Researcher: The target is a HicB family antitoxin from a Micrococcaceae type II toxin-antitoxin system: MRRYLELTVVANVQVVNEDGAWAVFMPGQPFAAEATELGEALADFVDALRDYAEDWEDHLHAAPNHRENWALVQLIDLCTDQQLAAWLTGSVA

The starting antibody Fv is: VH: QVQLKESGPGLVAPSQSLSITCTVSGFSLTSYFMNWVRQPPGKGLEWLGMILQFGIAIYNSALKSRLSISKDNSKSQVFLKMNSLHTDDTARYYCAREKRLKSMYWGQGTTLTVSS VL: DIQMTQSPASLSASVGETVTITCRASGNVGGYLAWYQQKQGKSPQLLVYYAVVLVDGVPSRFSGSGSGTQYSLKINSLQPEDFGSYYCQHLNIPPRTFGGGTKLEIK

Where do they meet?

Modeller: The structures and outcomes here are a model's predictions, plausible but unmeasured. Binder residues carry HC or LC, for heavy or light chain, and are numbered sequentially along each; unlabelled residues are the target's. CDR-H2 lies against the strands bearing Phe25 and Glu34, CDR-H3 faces an acidic helix from Asp44 to Asp55, and the LC covers Gln29, Pro30 and the surroundings of His66.

Researcher: Following HC p.Phe54Leu and LC p.Gly31Pro, how does binding compare with the start?

Modeller: It is predicted to be far worse. HC Phe54 rests on Glu34, Ala35 and Thr36, and the LC Gly31 backbone hydrogen-bonds to His66. The mutant has no reliable pose, and neither replacement can be singled out.

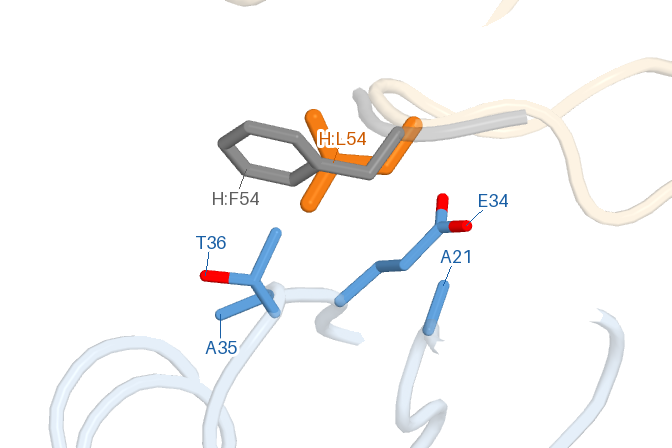
HC p.Phe54Leu, with the old side chain gray, the new one orange, and target Glu34, Ala35 and Thr36 blue. Each close-up shows one of several predicted models, with close polar atoms joined by dashes; the text goes by what most predictions agree on, which may be fewer bonds.

Researcher: Would LC p.Gly31Ile alone be a gain or a loss?

Modeller: A large predicted loss, with no dependable placement. Glycine probably allows the close approach or backbone shape needed to bond with His66, which branched isoleucine would hinder.

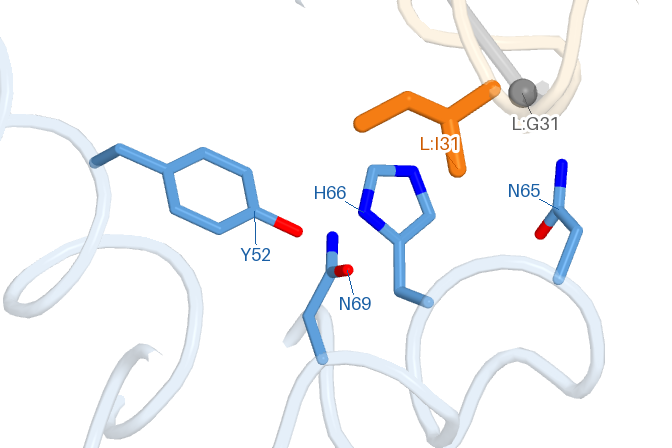
LC p.Gly31Ile beside target Asn65 and His66.

Researcher: LC p.Gly31Val with LC p.Tyr32Thr: good idea or bad?

Modeller: Bad; modelled binding drops sharply, and the pose is uncertain. Besides the glycine, this removes a tyrosine that hydrogen-bonds to Gln29 and lies against Pro30 and His66. Both removals may contribute.

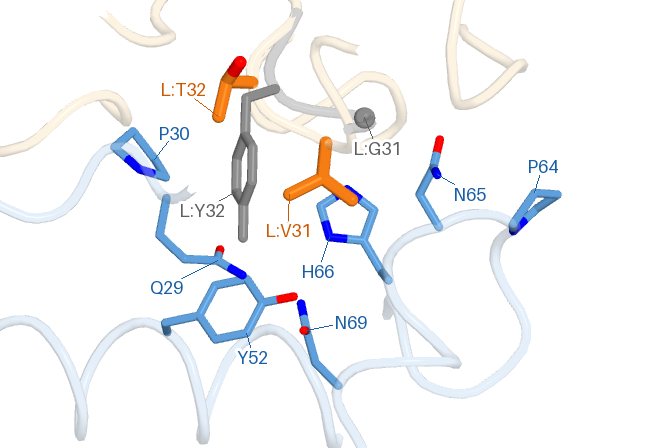
LC p.Gly31Val and p.Tyr32Thr overlaid on the parent's pose, near target Gln29, Pro30 and His66.

Researcher: How does HC p.Phe33His with HC p.Phe54Lys compare with the parent?

Modeller: It is expected to bind far worse. The phenylalanines cover Ala32 and Glu34 through Thr36, and polar substitutes may cover that strand poorly. The new contacts cannot be assigned, and the start remains the parent.

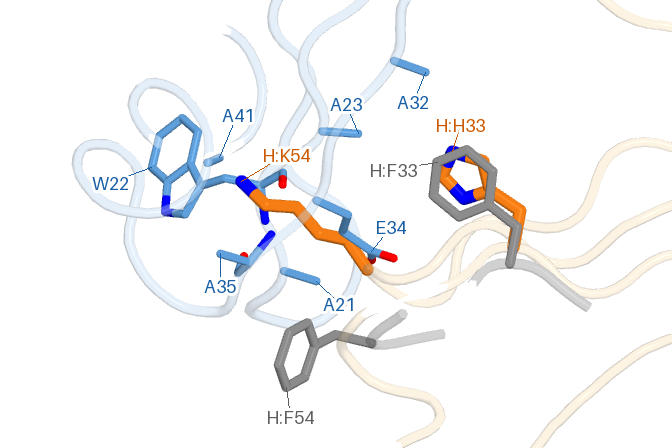
HC p.Phe33His and p.Phe54Lys overlaid on the parent's pose, near target Ala32, Glu34 and Ala35.

Researcher: Is LC p.Gly30Ser with LC p.Ile93Asn a gain or a loss?

Modeller: A predicted gain, and both carry forward. LC Ile93 only grazes Gly28, whereas asparagine meets Pro27 and hydrogen-bonds to the Gly28 backbone, which LC Asn92 now also engages. LC position 30 just brushes Asn65 and His66 either way. An amide plausibly suits the exposed loop backbone, though its effect is not isolated.

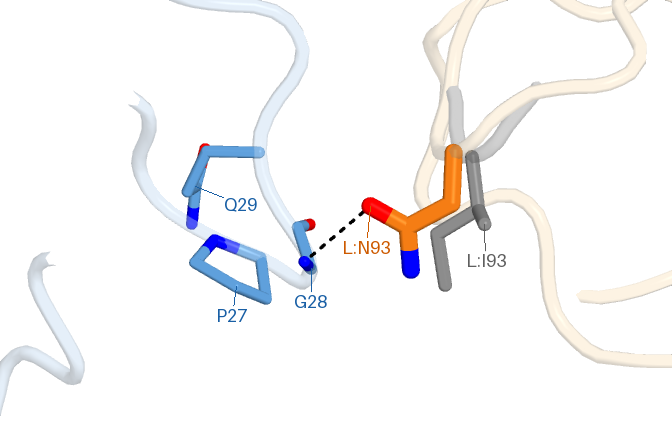
LC p.Ile93Asn beside target Pro27, Gly28 and Gln29.

Researcher: Is HC p.Gly55Lys a good or bad idea?

Modeller: Good; predicted affinity rises greatly, making this the parent. Lysine keeps the backbone bond to Glu34, leans on Ala21 and hydrogen-bonds to the Asp19 backbone. Its length probably secures a loop that glycine cannot reach. HC Gln53 also adds a bond to the Glu34 backbone.

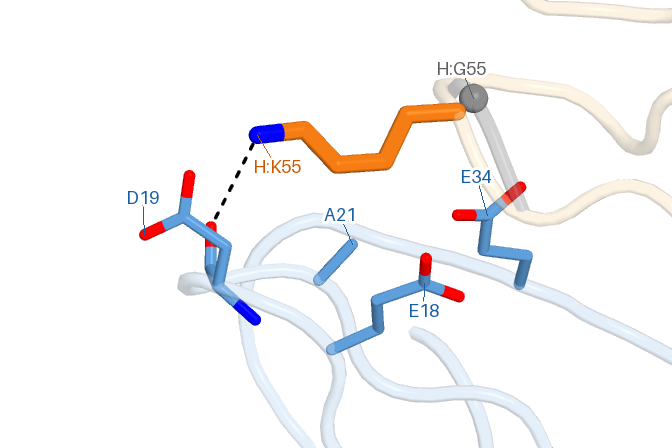
HC p.Gly55Lys beside target Asp19, Ala21 and Glu34.

Researcher: After LC p.Gly31Leu, how does the binder compare?

Modeller: It binds far worse in the model. Glycine's backbone bonds, now to both Asn65 and His66, give way to leucine touching Ala63. LC Ser30 picks up His66, but HC contacts with Ala23 and Phe25 disappear, suggesting that the bulk shifts the whole Fv.

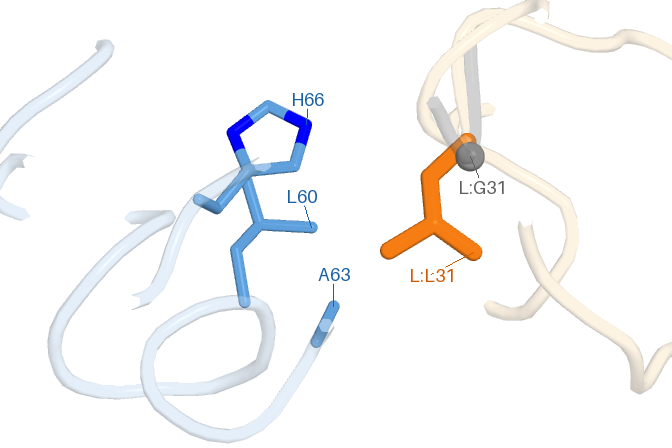
LC p.Gly31Leu near target Ala63 and His66, with the parent overlaid on the new pose.

Researcher: Would HC p.Arg100His with LC p.Gly31His gain or lose binding?

Modeller: A computed loss. HC His100 hydrogen-bonds to Asp47 but lacks arginine's salt bridge to Asp44, as fits a shorter, mostly neutral side chain. LC His31 trades the backbone bonds for contact with Ala63 and His66. Either could be responsible.

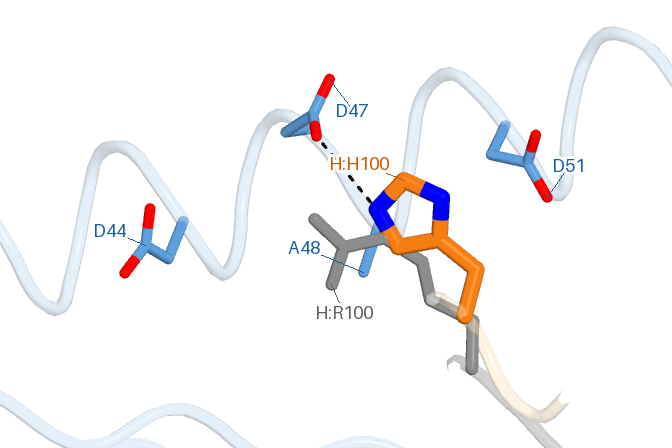
HC p.Arg100His beside target Asp44, Asp47 and Asp51.

Researcher: HC p.Ile56Tyr with LC p.Leu91Val: good or bad for binding?

Modeller: Good; expected affinity rises, and both join the parent. Tyrosine retains isoleucine's Ala23 contact and Glu34 backbone bond, leaves Glu18, and reaches Val16 and Phe25, a hydrophobic patch suited to a ring. LC position 91 hardly meets Pro30 in either form, so tyrosine is the likelier contributor, though untested alone.

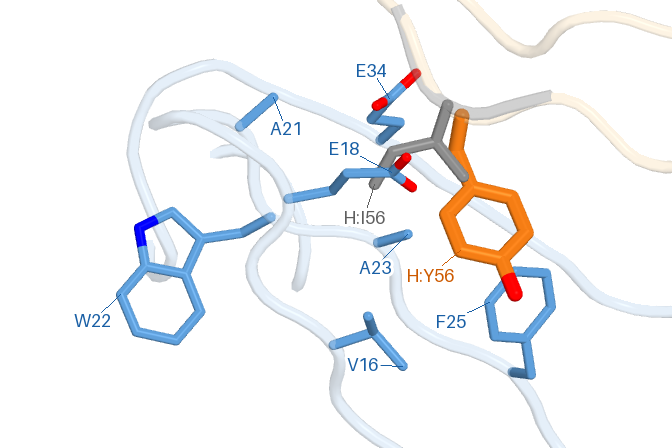
HC p.Ile56Tyr beside target Val16, Ala23 and Phe25.

Researcher: Following HC p.Leu52Asp, how does binding compare?

Modeller: It is predicted to be much weaker, with no trustworthy pose. Leucine sits against Phe25 and Glu34. Aspartate would put a negative charge beside a nonpolar ring and another acid, probably suiting neither.

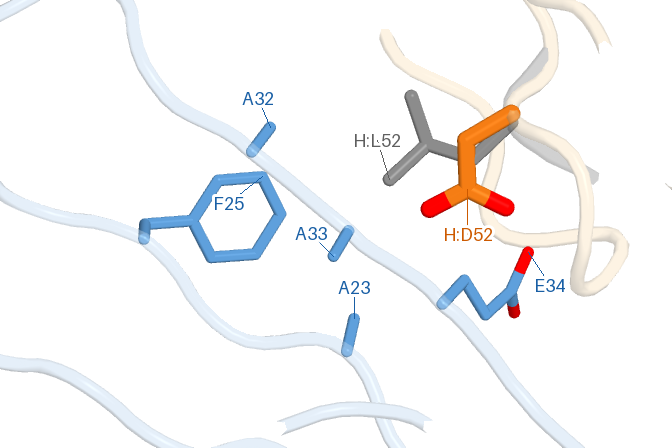
HC p.Leu52Asp overlaid on the parent's pose, near target Phe25 and Glu34.

Researcher: Gain or loss for HC p.Tyr56Ala with HC p.Arg100Val?

Modeller: A modelled loss. Alanine keeps the Glu34 backbone bond but uncovers the hydrophobic patch. Valine makes no lasting contact where arginine pairs with Asp44 and Asp47. Both lost packing and lost charge may matter.

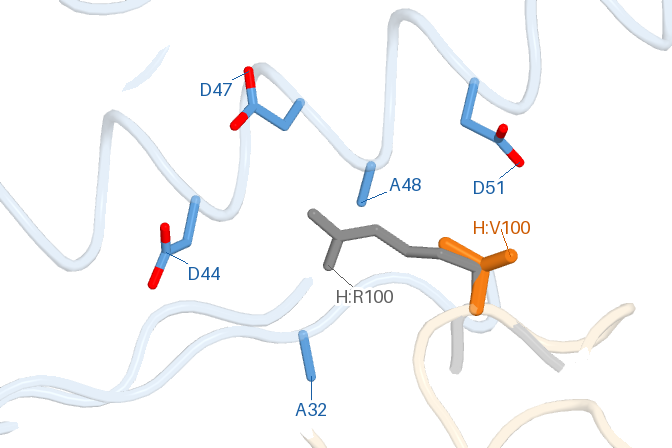
HC p.Arg100Val beside target Asp44, Asp47 and Asp51.

Researcher: Are HC p.Phe33Tyr and LC p.Tyr32Arg a good or bad combination?

Modeller: Bad; predicted binding falls steeply. HC Tyr33 stays on Ala32 and adds a bond to its backbone. LC Arg32 keeps Gln29 and Pro30 and bonds to the Gly28 backbone, but loses Tyr52, His66 and Asn69. The new bonds apparently cannot replace a ring spanning these target segments, although the HC replacement may also cost something.

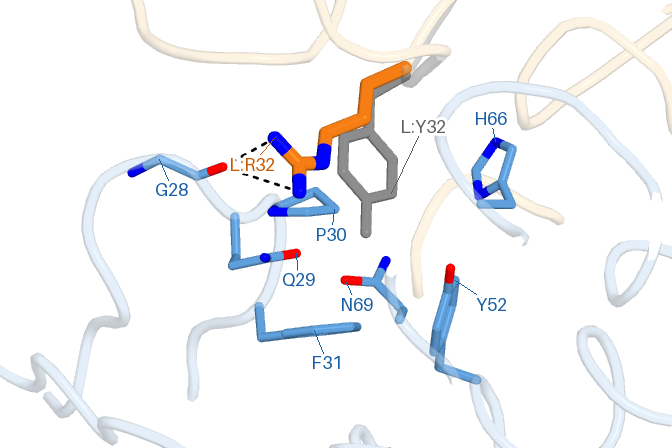
LC p.Tyr32Arg among target Gln29, Tyr52, His66 and Asn69.

Researcher: How does HC p.Phe33Val with LC p.Tyr32Thr compare with the parent?

Modeller: This mutant is expected to bind worse. Valine loses steady contact with Ala32, and threonine retains only Pro30. Both seem too short to fill the spaces the rings occupy.

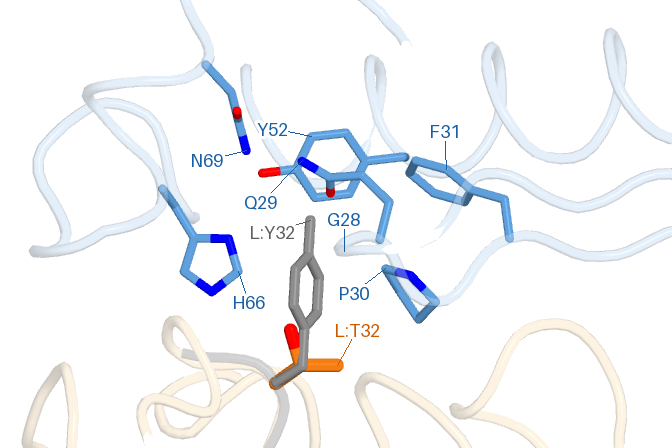
LC p.Tyr32Thr among target Gln29, Pro30, Tyr52 and His66.

Researcher: Would LC p.Gly31Pro with LC p.Val53Ile be a gain or a loss?

Modeller: A large computed loss. Isoleucine adds Asp55 to valine's contacts with His59 and Leu60. Proline, rigid and lacking an amide hydrogen, touches Asn65 and His66 without glycine's backbone bonds. LC Tyr49 also releases Asp55, and LC Gly68 releases Asn65. The other glycine replacements make proline the main suspect.

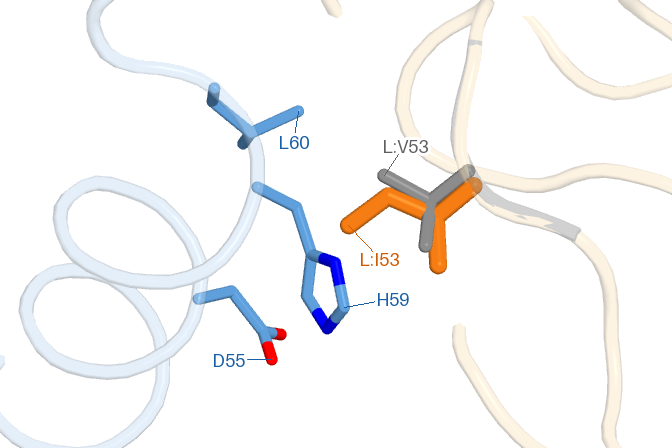
LC p.Val53Ile beside target Asp55, His59 and Leu60.

Researcher: HC p.Leu101Val with LC p.Tyr50Val: good idea or bad?

Modeller: Bad; modelled affinity drops greatly. HC Val101 scarcely reaches Pro30, where leucine rests. LC Val50 keeps Leu60 and His66 but loses tyrosine's contacts with Tyr52 and Asp55. Shortening both probably leaves gaps.

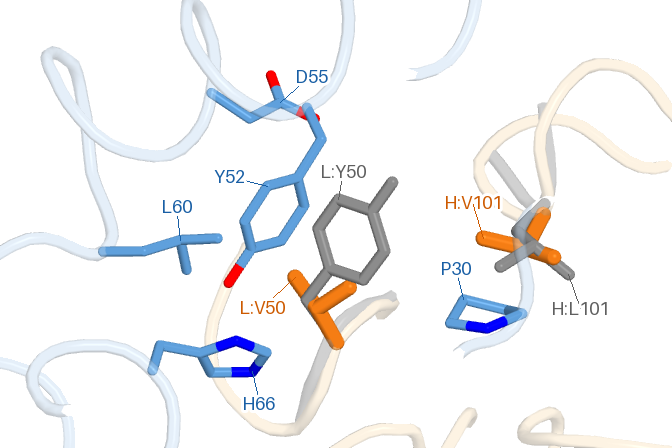
HC p.Leu101Val and LC p.Tyr50Val near target Pro30, Tyr52 and Asp55.

Researcher: Which design ranks best overall?

Modeller: The one combining HC p.Gly55Lys and p.Ile56Tyr with LC p.Gly30Ser, p.Leu91Val and p.Ile93Asn. Its interface is confidently modelled, and it is predicted to bind far better than the start: VH: QVQLKESGPGLVAPSQSLSITCTVSGFSLTSYFMNWVRQPPGKGLEWLGMILQFKYAIYNSALKSRLSISKDNSKSQVFLKMNSLHTDDTARYYCAREKRLKSMYWGQGTTLTVSS VL: DIQMTQSPASLSASVGETVTITCRASGNVSGYLAWYQQKQGKSPQLLVYYAVVLVDGVPSRFSGSGSGTQYSLKINSLQPEDFGSYYCQHVNNPPRTFGGGTKLEIK

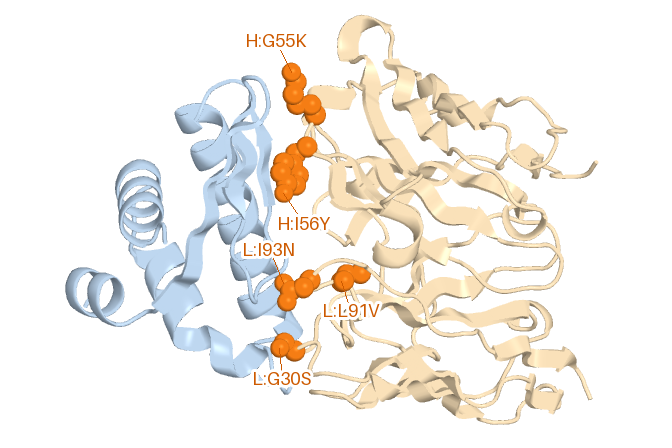
The final complex, with the target pale blue, the binder pale orange and side chains differing from the start as orange spheres.

Researcher: What does this target want from a binder?

Modeller: Along the strands, the predictions favor CDR-H2 backbone bonds to Glu34, nonpolar HC Leu52, long HC Lys55 reaching Asp19, and rings at HC positions 33, 54 and 56. The acidic helix suits positive HC Arg100 and HC Lys102, though the latter is never varied. Around Pro30, Tyr52 and His66, they favor HC Leu101, LC Tyr32 and LC Tyr50, with polar CDR-L3 residues near Gly28. Many of these preferences rest on paired replacements. The clearest things to avoid are an acid at HC position 52 and added bulk at LC Gly31, where the predictions favor bare backbone against Asn65 and His66.